Designing a minibinder against a Roadblock/LAMTOR2 domain

The target is a Roadblock/LAMTOR2 domain-containing protein from Candidatus Manganitrophaceae bacterium.

Target sequence: MSQMNDACRKVLESVGNALACGVFDLERKQALEIVHVPEFSDVQQEMITRAIMNLFRGINAKLLANRAHEQIGKPVMKEKGFREIQMAFEENFYFSKTIKNGNAALILVTKENTNIGMAWVQLKSVIPIVEPLIP

Starting binder: DSAEALLRAIESVPALLERGEGATLEASAEDGEVRIDIRSRNPADGVVLRLRMIKESDLDDEN

Here is the predicted structure of the unmutated complex.
């Protein structure tokens, strides 16, 4: 298995209740590596990939941030994008970290009962392995 | 499926909150972090979506 695959599997195995881990090329809008538990389908991976691309490269994160600034009375800021996004939705957590100067992302999907701090530590621990492998 | 529902929820939230129907937004933004909790007006539903987003730093962009 590739070093990138090994890194993703390490995260999946080290984070309690982890469902999927992947590396995504945000410029080409494609997955470079995806690993997941058997119960998590390839179709679910593709849908999450599209959601993550929309969030990082679409306008949704900027719209939400601008709405939050308006609600608290701060000026709307020119956004350069986001380097980390954490979501809780339904019964899952989603952890997203951009790497390679924002050109790629590491993604981890877990169940809600996951230790959030440990999930971030494990996901970020593989950045030095994964980042040099991105074309 | 649930991933497609997540995408639609992210895309529809600003419009829902502008109309004031079915959900409220609680937000904070400080030191490059934006936190957003979207709560149903139905108390039994609670928090529907919780986001924590860390912005790219202006100082990082200047380096």
């Amino acid at each position: 298995m590739s070093q990138m695959n090994d890194a993703c599997r390490k995260v999946l195995e080290s984070v309690g209740n982890a469902l999927a881990c992947g590396v995504f090329d945000l410029e080409r809008k494609q997955a470079l590596e995806i690993v997941h538990v058997p119960e998590f389908s390839d179709v679910q991976q593709e849908m999450i990939t599209r959601a993550i691309m929309n969030l990082f490269r679409g306008i949704n994160a900027k719209l939400l941030a601008n709405r939050a600034h308006e609600q608290i009375g701060k000026p709307v800021m020119k956004e350069k994008g986001f380097r980390e996004i954490q979501m809780a939705f339904e019964e899952n957590f989603y952890f997203s970290k951009t790497i390679k100067n924002g050109n790629a992302a590491l993604i981890l999907v877990t169940k809600e009962n996951t230790n959030i701090g440990m999930a971030w530590v494990q996901l970020k621990s593989v950045i030095p392995i994964v980042e040099p492998l991105i074309p | 499926d649930s991933a497609e529902a997540l995408l639609r929820a992210i895309e529809s939230v600003p419009a829902l909150l502008e109309r004031g129907e079915g959900a409220t937004l609680e937000a904070s933004a400080e030191d490059g972090e934006v936190r957003i909790d979207i709560r149903s007006r139905n108390p039994a539903d609670g928090v529907v979506l919780r986001l924590r987003m860390i912005k790219e730093s202006d100082l990082d962009d200047e380096n």

All structures and outcomes here are computed predictions, not measurements.

I10K+L49S+E56L is predicted to be deleterious, and the binder cannot be placed reliably. Originally, binder Ile10 rests against target Asn60, Leu49 against target Phe89, and Glu56 against target Lys80 and Gly81. Making two hydrophobic contacts polar is a plausible cause, though no mutation is isolated.

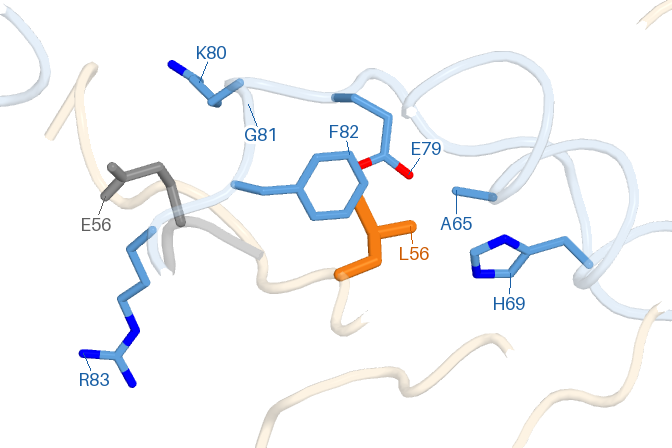
E56L, overlaid on the earlier pose near target Lys80 and Gly81, with the old side chain gray, the new one orange and target residues blue. Throughout, dashed lines are the polar contacts of just the one model drawn; some don't hold up in repeat predictions, and the text doesn't count them.

D1N+E56S is neutral in the calculation, so the baseline stays. Binder residue 1 still grazes target Gln44. Ser56 loses the packing against target Lys80 but keeps the backbone hydrogen bond to Gly81 and adds another, perhaps an even trade.

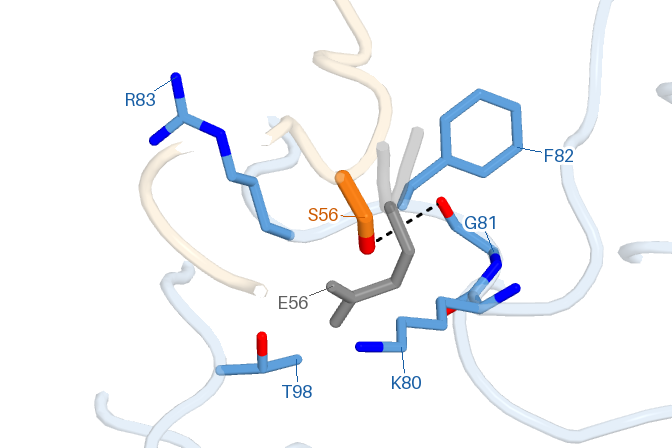
E56S beside target Lys80 and Gly81.

With L17E+D61N, predicted binding is weaker and no dependable complex emerges. Binder Leu17 lay against target Arg67, while Asp61 only brushed target Lys80. Glutamate could in principle pair with arginine, but nearby opposite charges guarantee no gain.

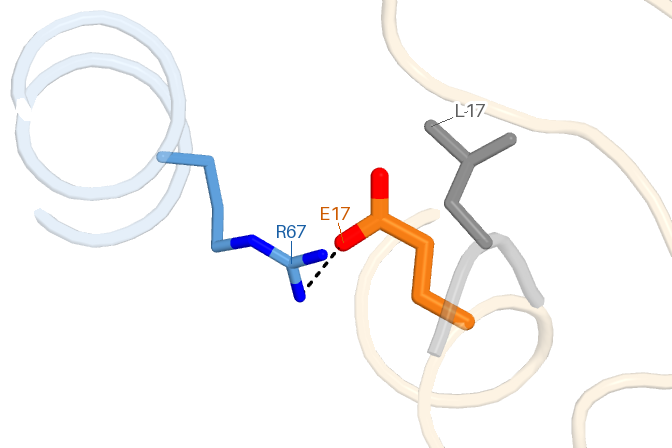
L17E with target Arg67.

L17F+R50S+R52E is disfavored, again leaving the placement uncertain. Binder Arg50 and Arg52 made backbone hydrogen bonds to target Ala88 and Gln86. Such bonds do not require arginine, so altered charge, strand stability or bulk at position 17 may be responsible.

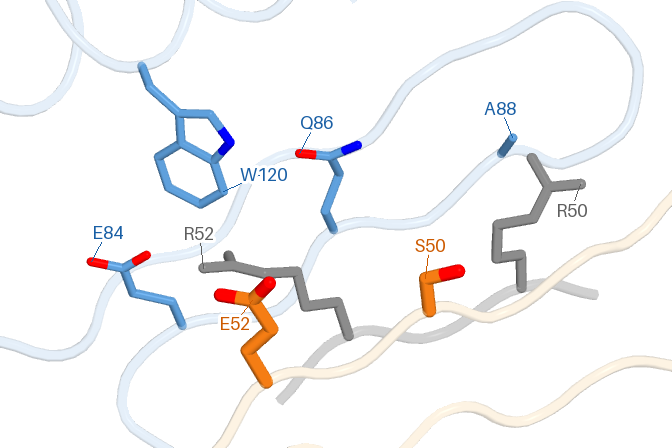
R52E and R50S near target Glu84, Gln86 and Ala88.

I54P+L59D is predicted to be beneficial and becomes the baseline. Binder Ile54 made backbone hydrogen bonds with target Arg83 and Glu84; proline, which lacks an amide hydrogen, instead leans on Met77 and Arg83. The binder shifts, its Arg50 now pairing with target Gln86, its Ser2 hydrogen-bonding to target Glu90 and its Val34 meeting target Ile72, while some other packing is lost. Since Asp59 has no stable contact, proline probably drives the rearrangement.

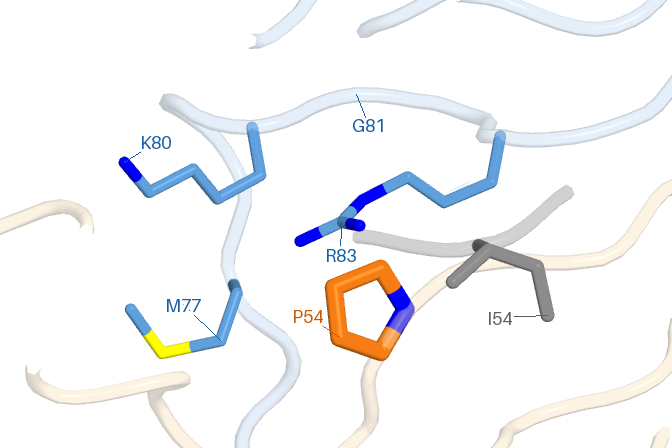
I54P near target Met77 and Arg83, with the old binder overlaid on the new pose.

For D1S+I10V+R39V, the predicted effect is negative. Shortening binder residue 10 exchanges target Met87 for Ala51 while retaining Asn54, Leu55 and Asn60. The other mutated positions hardly engage the target. Binder Ser2 loses its bond to target Glu90, which may contribute.

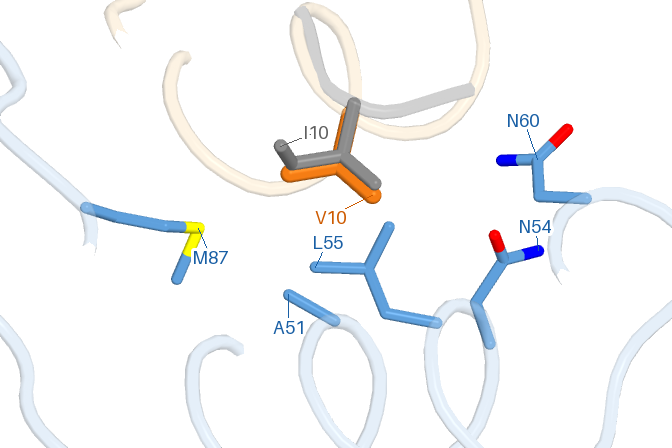
I10V among target Ala51, Asn54, Leu55 and Met87.

S28N+R50I+E56K makes the modelled interaction weaker. Binder Asn28 remains marginal, and Ile50 keeps the backbone bond to target Gln86 while adding packing. Lys56 loses a faint contact with target Met77, and the binder's Ser2 bond disappears. A positive charge may be unwelcome near this lysine-rich target loop.

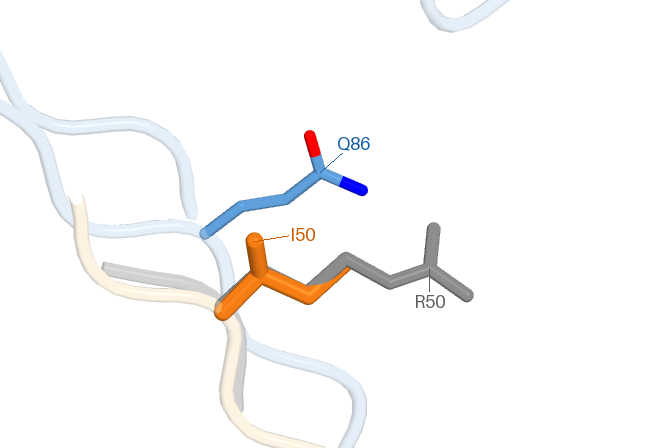
R50I beside target Gln86.

I10V+D45N+V47L is favored by the calculation and carried forward. Binder Val10 again trades target Met87 for Ala51, Leu47 takes over the contact with target Phe89, and Asn45 only skims that ring, as aspartate did. Binder Ala3 regains target Ile48. Because I10V also appeared in a disfavored variant, its companions seem to matter; the longer leucine may fit the aromatic surface better.

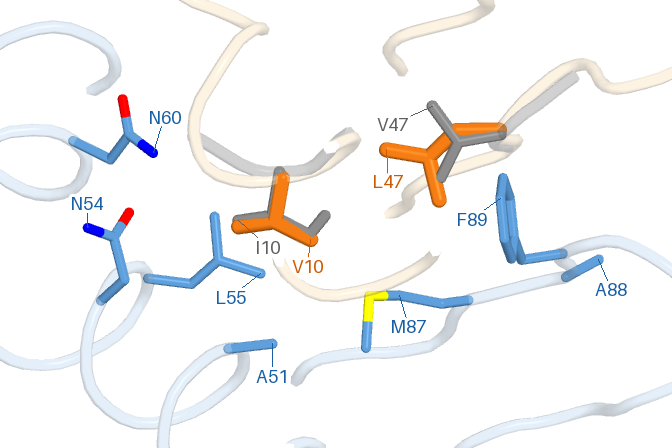
I10V and V47L with target Ala51, Leu55, Met87 and Phe89.

A3Y+L7G+L51K is predicted to be strongly deleterious and yields no trustworthy arrangement. Binder Ala3 sat against target Gln44, Met47 and Ile48, Leu7 against target Arg50 and Ala51, and Leu51 against target Leu64, Phe82 and Ile85. Each mutation is suspect: tyrosine may crowd, glycine removes packing and loosens helices, and lysine brings charge into a hydrophobic patch.

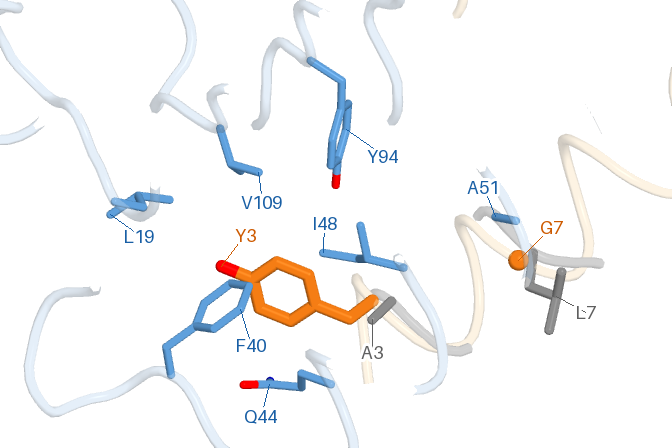
A3Y and L7G near target Gln44, Ile48 and Ala51.

Predicted binding is much weaker with A3I+I36A+L47Y. Binder Ile3 loses target Ile48, and Ala36 scarcely reaches target Ala68 and Phe82, which isoleucine covered. Tyr47 retains target Phe89, but the binder's Ser2 bond breaks. Crowding at the helix and a cavity at position 36 could both contribute.

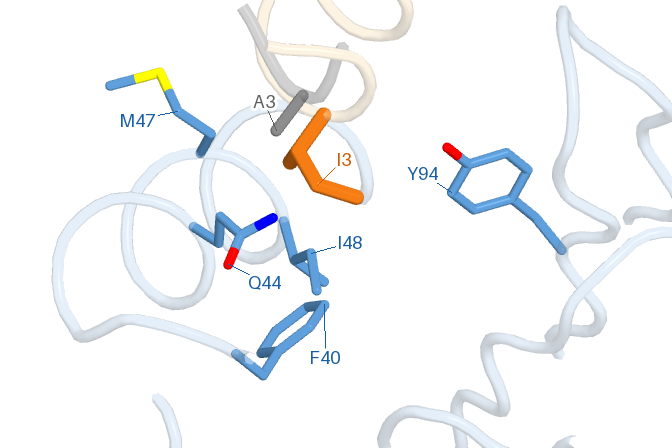
A3I near target Gln44, Met47 and Ile48.

A3L+L6W+L49F has a large negative predicted effect. Binder Leu3 leaves target Met47 and Ile48 for Phe40, Trp6 adds target Ile48 to leucine's contacts, and Phe49 keeps target Met87 but loses Leu55. The binder's Ser2 bond is lost again. Larger side chains may wedge this closely fitted region apart.

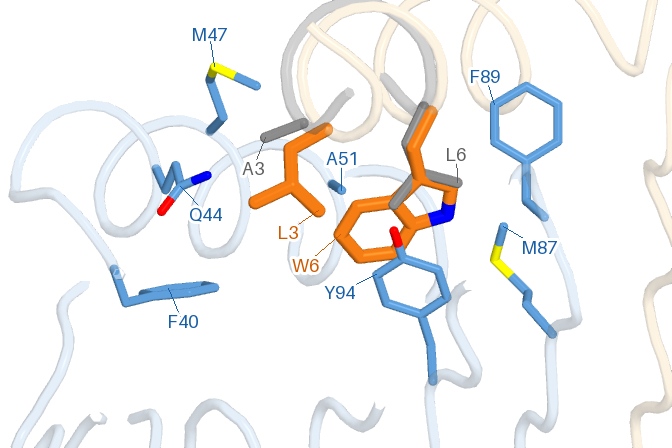
L6W and A3L with target Phe40, Gln44, Phe89 and Tyr94.

With D1S+N42S+S57D, the modelled interaction gets stronger, giving a new baseline. None of the new residues contacts the target consistently, and binder Lys55 approaches target Lys74, a like charge. The contacts do not explain this gain.

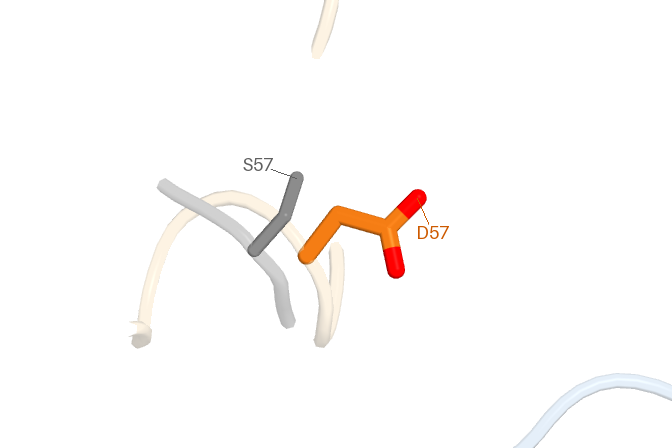
S57D, with no target residue near enough to draw.

S12E+E26D+K55S has a positive predicted effect and is kept. Binder Glu12 stays off the interface and Asp26 at its edge, but Ser55 removes the positive charge beside target Lys74. Relief of repulsion is a likely explanation. Packing also rearranges: binder Val13, Leu25 and Met53 gain target Leu64, Ala68 and His69 respectively, while contacts with target Val76 fade.

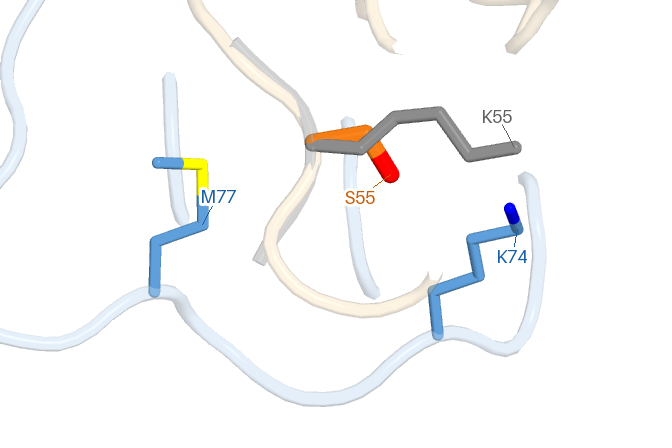
K55S beside target Lys74 and Met77.

L51T+P54M is strongly disfavored by the calculation. Small, polar Thr51 largely withdraws from target Leu64, Phe82 and Ile85, and binder Met54 keeps target Arg83 but loses Lys80. Lost hydrophobic burial, lost proline rigidity or both could account for this.

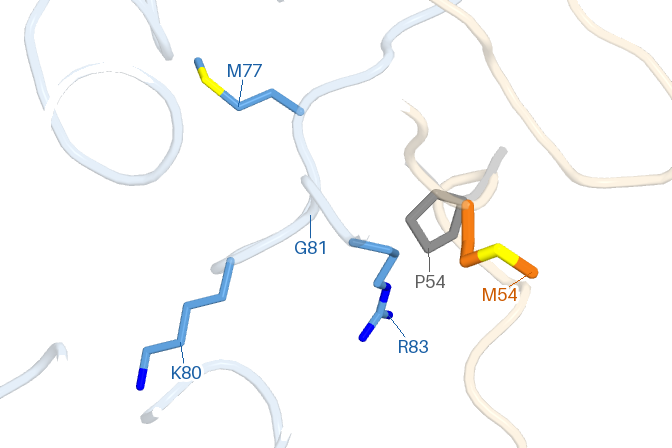
P54M near target Lys80 and Arg83.

S28T+R50N+E56P leaves predicted binding essentially unchanged and is not adopted. Binder Thr28 stays peripheral, Asn50 gives up packing against target Gln86 but preserves the backbone bond, and Pro56 trades target Met77 for a glancing contact with Pro75. The lost packing appears dispensable.

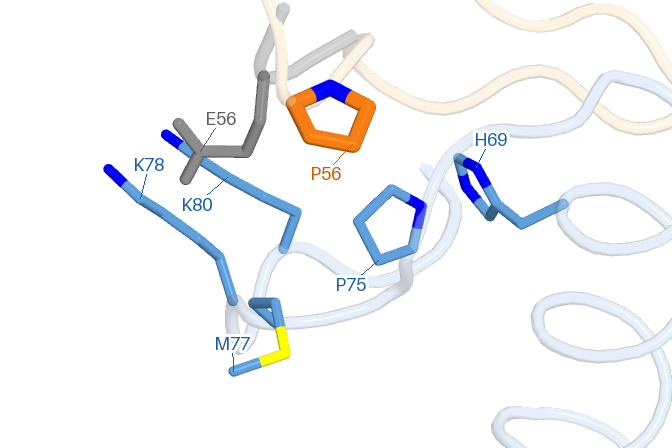
E56P near target Pro75 and Met77.

A29E+R50N is predicted to be neutral, and the baseline stands. Where alanine hardly reached, binder Glu29 forms a salt bridge with target Lys74, while Asn50 behaves as before. The bridge may only repay the cost of taking its charges out of water.

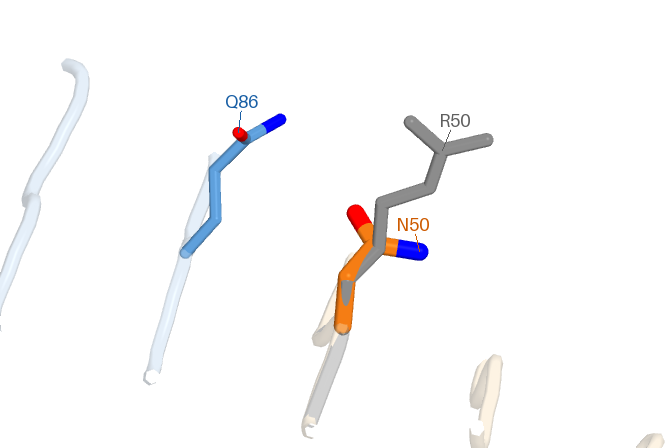
R50N beside target Gln86.

Combining S28T+A29E+R50N makes no appreciable predicted difference, so the baseline remains. Binder Thr28 and Asn50 repeat their earlier contacts. Glu29 again pairs with target Lys74, but binder Asp57 loses its own bridge to that lysine, suggesting competition for one partner.

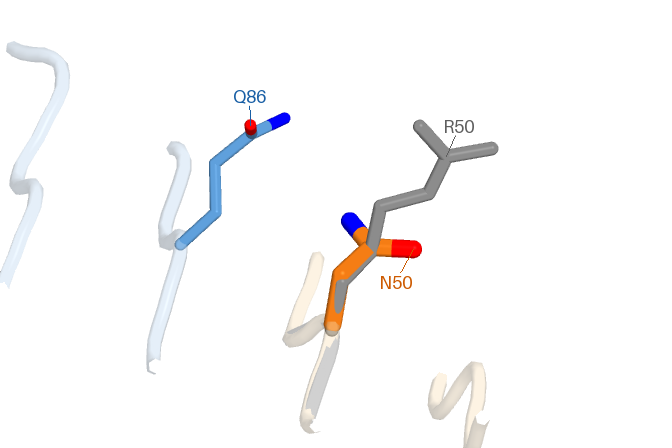
R50N in this combination, with target Gln86.

Under L17I+L49F+P54N, the modelled interaction gets much weaker. Binder Ile17 settles against target Arg67 and Phe49 retains target Leu55 and Met87, but Asn54 loses target Lys80, and binder Leu6 and Val13 release target Ile48 and Leu64. Both L49F and proline replacement occurred in earlier strongly disfavored variants, so either may be at fault.

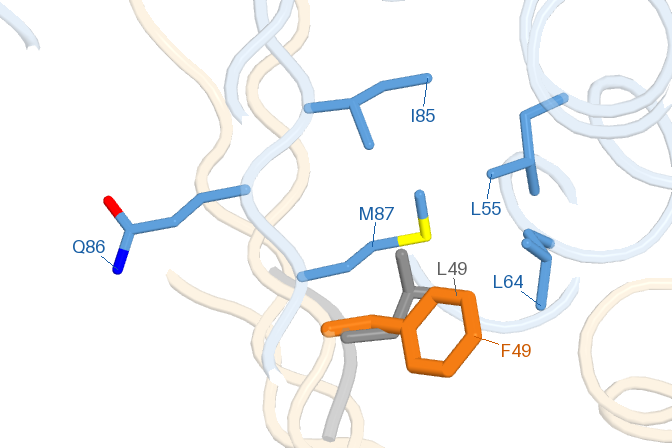
L49F near target Leu55 and Met87.

The best design is the baseline reached with S12E+E26D+K55S, which also carries I54P+L59D, I10V+D45N+V47L and D1S+N42S+S57D. Its predicted binding is far stronger than the starting binder's, and its interface is modelled with confidence.

Final binder: SSAEALLRAVEEVPALLERGEGATLDASAEDGEVRIDIRSRSPANGLVLRLRMPSEDDDDDEN

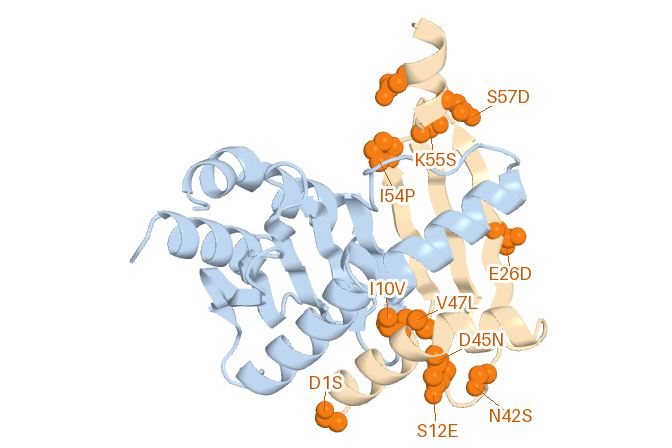
The final complex, with the target pale blue, the binder pale orange and side chains that differ from the start as orange spheres.

Against this target, the predictions favor a closely fitted hydrophobic helix beside a paired strand. On the binder's first helix, small Ala3 and aliphatic Leu6, Leu7 and Val10 cover the target helix from Gln44 to Leu55, while Ser2 hydrogen-bonds to target Glu90. Binder Val48, Arg50 and Arg52 pair through their backbones with the target strand from Arg83 to Ala88, followed by proline at binder position 54. Binder Ile36, Leu47, Leu49 and Leu51 supply medium-sized hydrophobic side chains for target Leu64, Ala68, Phe82, Ile85, Met87 and Phe89.

Near target Lys74 and Lys80, the predictions favor neutral or acidic residues, such as binder Ser55 and the salt-bridging Asp57 and Asp59, although a further bridge brings no clear gain. Judging from combined mutations, they disfavor extra bulk at binder positions 3, 6 and 49, small or polar replacements at 7, 36 and 51, lysine beside the target's basic loop, and loss of Pro54.